Side-chain swaps in a nanobody against an HMA domain-containing protein

The target is an HMA domain-containing protein from Xanthomonadaceae: MTQFRISLSGTAPDLQVLEDALQDADPSVLLDIEPLSRVLRISTLLDEHSLLPALGRGGLSISAAQLERVPSECCGGCGG

The starting nanobody, numbered sequentially along the chain: QVQLAETGGGLVQPGGARTLSCAASESISNLIYIGWYRQAPGKPRELVAEIYSDGSIFYGDSLKGRFTISRDNAANTVNLQMNNLAPEDTALYYCNALIRVRGRLRQYWGQGTQVTVSS

Every structure and binding effect here is a model's prediction, and none is an experimental finding.

Q: The binder's S56, in CDR2, only grazes target P35 and L36. What comes of S to P at position 56?

A: The mutant is a poorer predicted binder, and the starting design remains the incumbent. The model cannot place it reliably on the target. Proline restricts the backbone, which may disturb this loop.

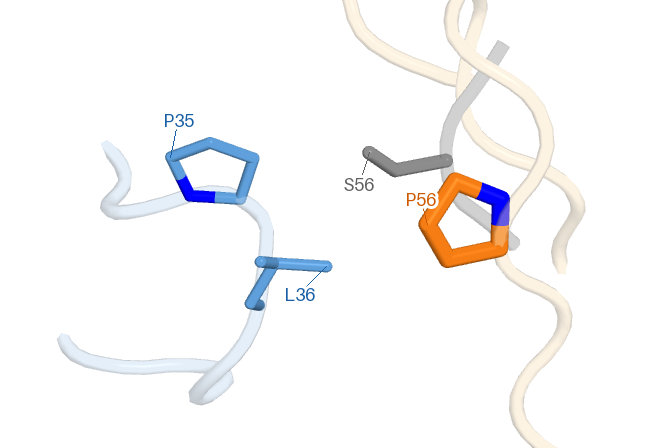
S to P at position 56 beside target P35 and L36, with the old side chain gray, the new one orange and target residues blue. Each close-up shows one of several predicted models, with close polar atoms joined by dashes; the text follows the consensus of the predictions, so the two can differ.

Q: In CDR3, L105 rests on target L15, E19 and L31, and its backbone hydrogen-bonds to E19. Q107 lies against target D14 and hydrogen-bonds with L15 and Q16. What about L to Y at position 105 with Q to E at position 107?

A: Predicted affinity falls sharply, with no dependable binding geometry. A negative charge near target D14 could be repelled, but the two swaps cannot be judged separately.

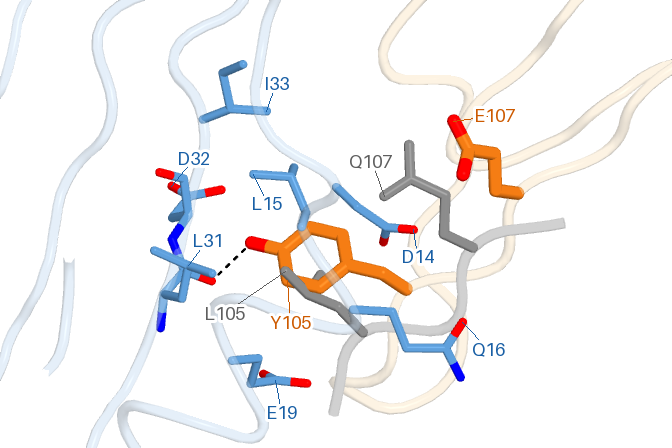
L to Y at position 105 and Q to E at position 107, with target D14, L15, Q16, E19 and L31.

Q: CDR2's F58 leans on target R38, while S56 skims P35 and L36. How does F to W at position 58 fare alongside S to P at position 56?

A: This mutant outperforms the start in silico and becomes the incumbent. P56 settles against target P35 and L36. W58 covers S37 and R38 and hydrogen-bonds to the backbone of P35, although binder Y37 loses its hydrogen bond to R38. Since proline alone ranks worse, tryptophan makes the difference here, probably through its broader ring and an NH donor that phenylalanine lacks.

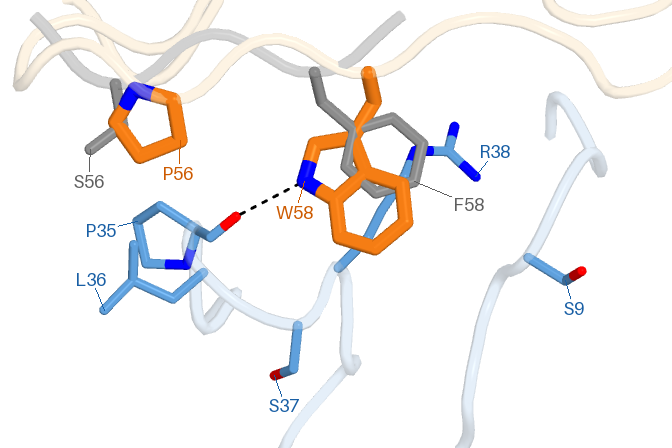
F to W at position 58 and S to P at position 56, with target P35, L36, S37 and R38.

Q: In the incumbent's CDR3, R104 touches target Q23, and L105 sits on L15, E19 and L31. What follows from R to L at position 104 with L to V at position 105?

A: A much weaker binder is expected, and its placement is uncertain. The pair removes a positive charge near an acidic target helix and shortens a hydrophobic contact, and either could be costly.

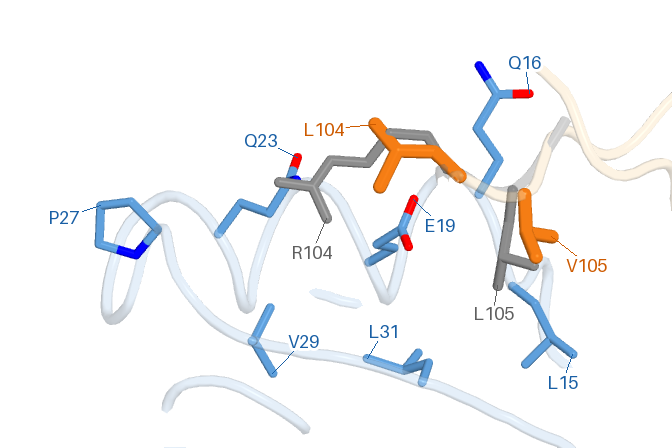
R to L at position 104 and L to V at position 105, overlaid on the incumbent's pose near target L15, E19, Q23 and L31.

Q: CDR3's R106 just brushes target Q16. What does R to H at position 106 do?

A: Predicted affinity is essentially unchanged, so the incumbent stays. Histidine is just as marginal a neighbor of Q16, suggesting that the interface makes little use of this side chain.

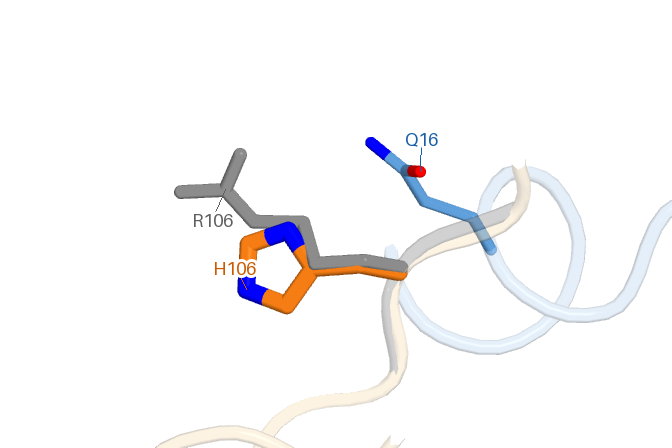
R to H at position 106 beside target Q16.

Q: Return to binder R104, against target Q23, and L105, against L15, E19 and L31. What about R to N at position 104 with L to I at position 105?

A: The mutant ranks far worse, and the model finds no convincing complex. Asparagine is polar but short and uncharged, while isoleucine matches leucine's size but branches closer to the backbone. Charge, reach or shape could each be responsible.

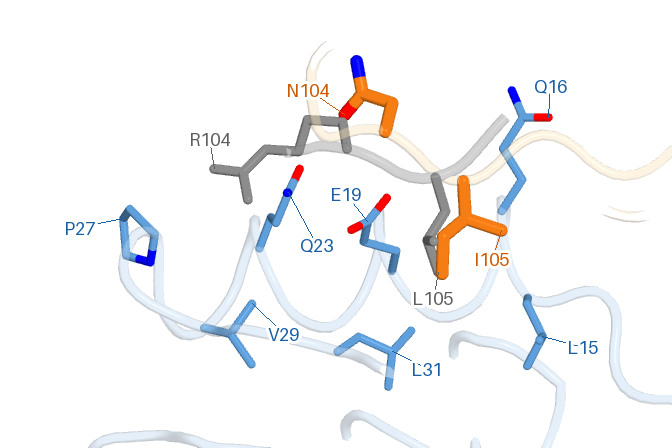
R to N at position 104 and L to I at position 105, with target L15, E19, Q23 and L31.

Q: With binder L105 still lying across target L15, E19 and L31, what does L to Y at position 105 do alone?

A: It ranks about level with the incumbent and is not kept. Y105 preserves leucine's contacts and adds hydrogen bonds to target D32 and the backbone of L31, but binder R100 loses its salt bridge to D32. A ring evidently fits, and the polar gains and loss may cancel.

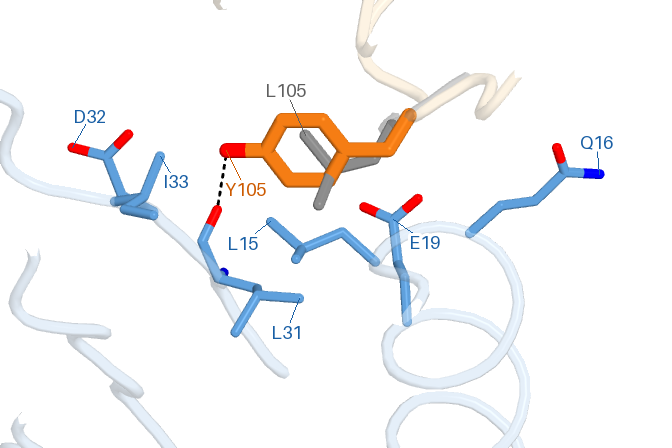
L to Y at position 105 among target L15, E19, L31 and D32.

Q: Binder W58 covers target S37 and R38 and hydrogen-bonds to P35, while L105 meets L15, E19 and L31. What if W to F at position 58 accompanies L to Y at position 105?

A: The pair underperforms badly in silico and yields no trustworthy pose. Tyrosine alone is neutral, so the comparison points to losing tryptophan, perhaps its hydrogen bond. It also means the earlier mutant with Y105 and E107, which had F58 too, is weak evidence against glutamate.

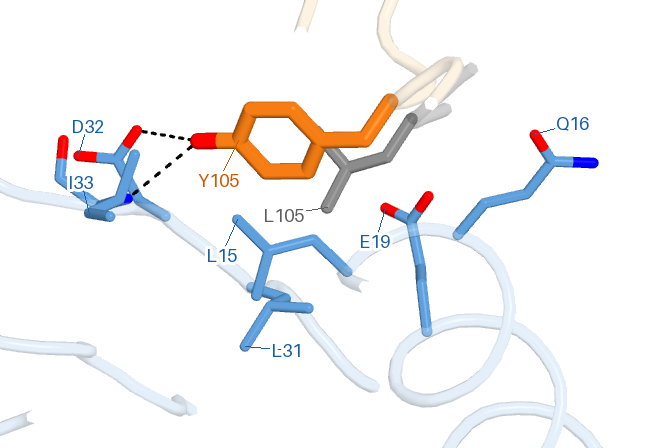
L to Y at position 105, with target L15, E19, L31 and D32.

Q: Binder W58 engages target P35, S37 and R38, and R106 hardly reaches Q16. How about W to F at position 58 with R to Y at position 106?

A: This is a far poorer predicted binder, with an unresolved position on the target. Losing tryptophan is the likelier cause given the other F58 mutants, though Y106 is untested alone.

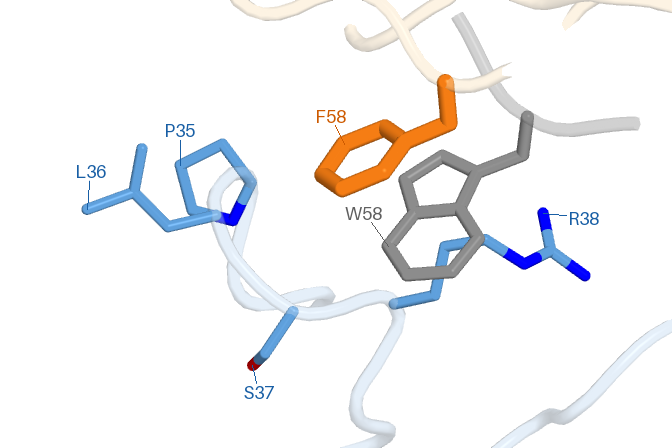
W to F at position 58 beside target P35, L36, S37 and R38.

Q: The binder's P56 nestles against target P35 and L36, and R104 against Q23. What results from P to F at position 56 with R to T at position 104?

A: Predicted affinity drops steeply, and no reliable arrangement emerges. Phenylalanine may crowd the target loop, while threonine lacks arginine's length and charge. Either explanation remains open.

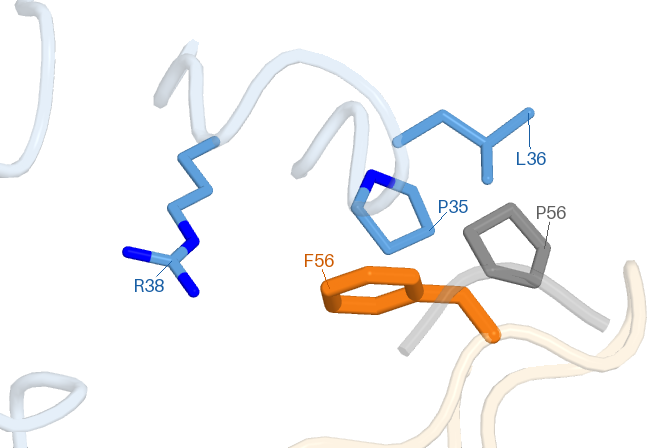
P to F at position 56 near target P35, L36 and R38.

Q: CDR2's D54 touches target P35. What happens with D to E at position 54?

A: The mutant is expected to be a stronger binder, and it takes over as incumbent. E54 still touches P35, while binder Y37 stops resting on target A12. The extra methylene might sit more comfortably against the proline ring, but the contacts do not explain the gain.

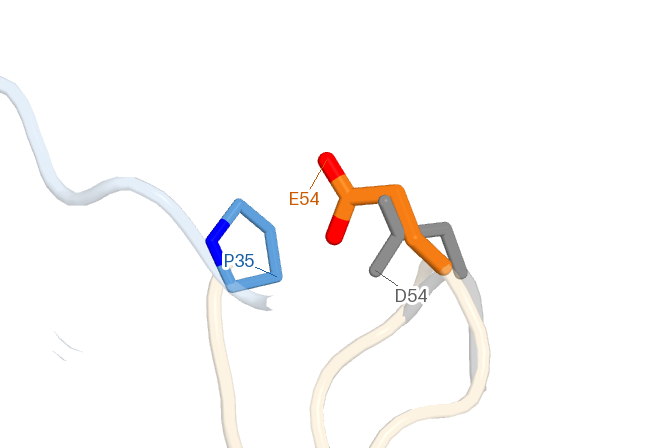
D to E at position 54 beside target P35.

Q: CDR1's I34 has no consistent contact with the target, whereas L105 lies on target L15, E19 and L31. What about I to M at position 34 with L to F at position 105?

A: Predicted affinity rises, and both swaps enter the incumbent. F105 keeps leucine's contacts, including the backbone hydrogen bond to E19, and extends to target D32. M34 makes no lasting contact, and binder Y33 loses touch with target I33. The ring plausibly covers the patch more fully, without a hydroxyl to compete for D32, but methionine could also help from within the fold.

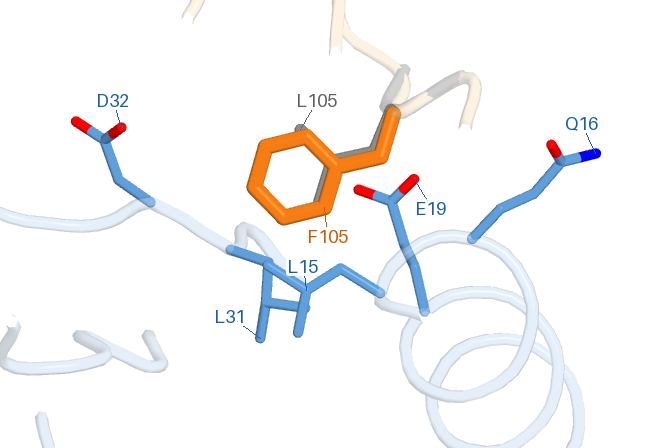
L to F at position 105 among target L15, Q16, E19, L31 and D32.

Q: Binder W58 donates a hydrogen bond to the backbone of target P35 and spreads over S37 and R38. What does W to Q at position 58 bring?

A: It ranks far worse, and the model cannot settle on a complex. Glutamine can also donate a hydrogen bond, so a donor alone seems insufficient. The position probably needs the large, rigid ring as well.

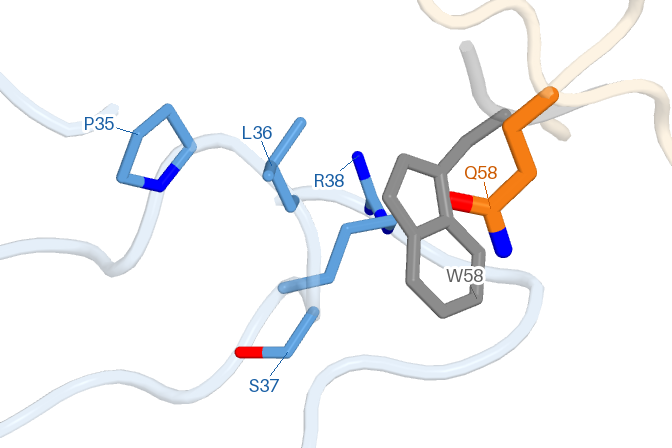
W to Q at position 58, with target P35, L36, S37 and R38.

Q: In the present incumbent, R104 forms salt bridges with target E19 and D20 and hydrogen-bonds to Q23, while W58 holds P35, S37 and R38. What follows from W to F at position 58 with R to G at position 104?

A: The mutant is expected to be a much weaker binder, and its docking is unreliable. Glycine cannot form those salt bridges and may loosen CDR3, while phenylalanine cannot supply tryptophan's hydrogen bond. The cost cannot be divided between them.

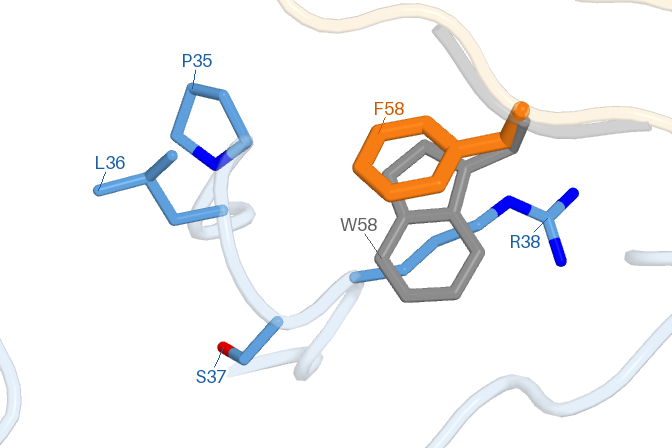
W to F at position 58, overlaid on the incumbent's pose beside target P35, L36, S37 and R38.

Q: CDR1's Y33 only skims target L15, as R106 does Q16. How do Y to F at position 33 and R to H at position 106 fare together?

A: They outperform the incumbent in silico, and both are carried forward. F33 now sits against target L15, while H106 remains at the fringe of Q16. Dropping a hydroxyl should suit a leucine neighbor. Histidine's earlier neutral result also hints at phenylalanine as the source, though that test used a different background.

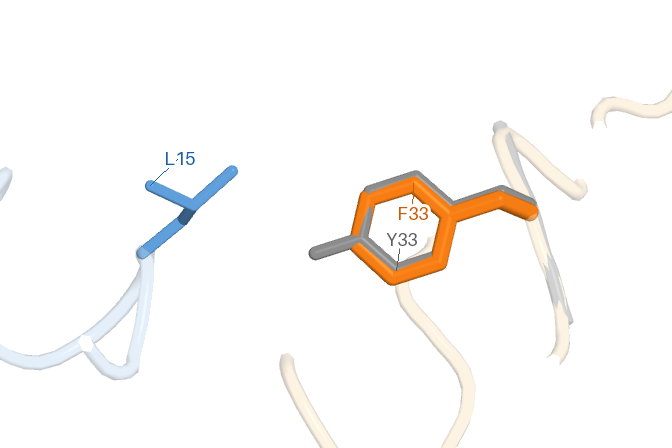
Y to F at position 33 beside target L15.

Q: Binder E54 touches target P35, and F105 spans L15, E19, L31 and D32. What about E to D at position 54 with F to Y at position 105?

A: The mutant underperforms by a wide margin in silico. D54 still touches P35. Y105 contacts target L15, Q16 and E19 and hydrogen-bonds to the backbone of L31, but its own backbone bond moves from E19 to Q16. Binder R104 gains contact with Q16, while F33 leaves L15, and Y37 and L47 lose hydrogen bonds to target A12 and T11. The binder appears to shift, perhaps to accommodate the hydroxyl, but undoing the favorable swap at 54 may contribute too.

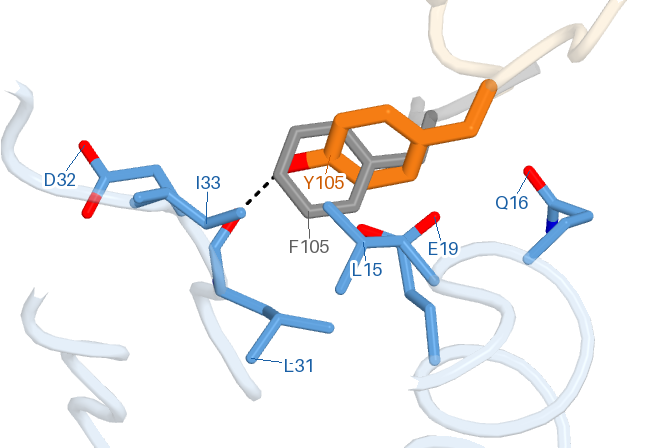
F to Y at position 105 among target L15, Q16, E19, L31 and D32.

Q: The incumbent's W58 engages target P35, S37 and R38, and F105 covers L15, E19, L31 and D32. What comes of W to F at position 58 with F to L at position 105?

A: Predicted affinity falls a long way, and the incumbent stands. F58 lies along target P35 through R38 without the hydrogen bond, and L105 keeps E19 and L31 but misses L15 and D32. The framework's contacts with target G10 through A12 also rearrange. Smaller side chains at both sites probably weaken the modelled grip.

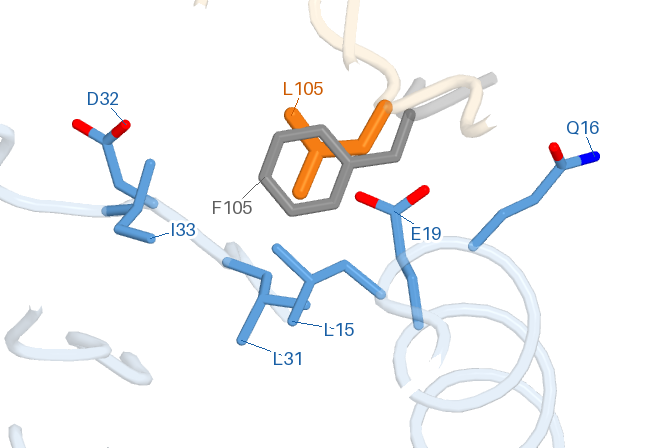
F to L at position 105 among target L15, E19, L31 and D32.

The best design overall carries F33, M34, E54, P56, W58, F105 and H106. It ranks far better than the start, with a confidently predicted interface: QVQLAETGGGLVQPGGARTLSCAASESISNLIFMGWYRQAPGKPRELVAEIYSEGPIWYGDSLKGRFTISRDNAANTVNLQMNNLAPEDTALYYCNALIRVRGRFHQYWGQGTQVTVSS

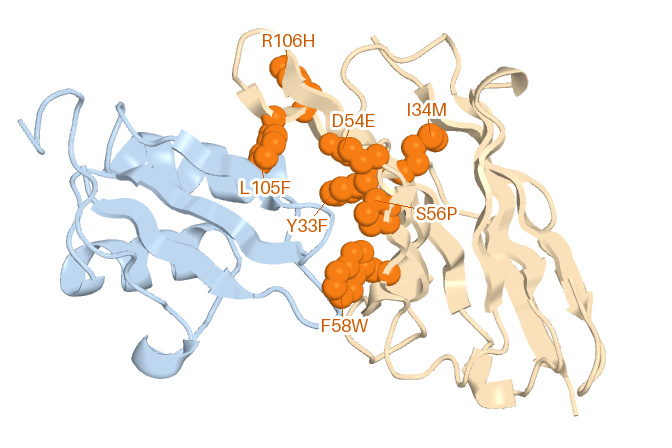
The whole final complex, with the target pale blue, the binder pale orange and side chains that differ from the start as orange spheres.

What, then, does this target want? The predictions most clearly favor tryptophan at binder position 58, offering both a broad ring over target S37 and R38 and a donor to the backbone of P35. Beside it, they favor glutamate over aspartate at 54, and accept proline at 56 when tryptophan is present. Around target L15 and L31 they lean toward nonpolar rings, with phenylalanine at 33 and 105, although each arrived with a second swap.

The modelled charge pairs are binder R104 with target E19 and D20, R100 with D32, and E50 with R38. Binder Q107 and W109 hold target D14 through Q16, and framework Y37, R45 and L47 meet G10 through A12. Of these binder residues, only R104 and Q107 are ever swapped, and never alone. Position 106 accepts arginine or histidine.

The predictions argue against phenylalanine or glutamine at 58 and, less conclusively, against removing arginine at 104 or putting valine or isoleucine at 105. They also discourage adding hydrogen bonds for their own sake, since tyrosine at 105 makes new ones without improving the ranking.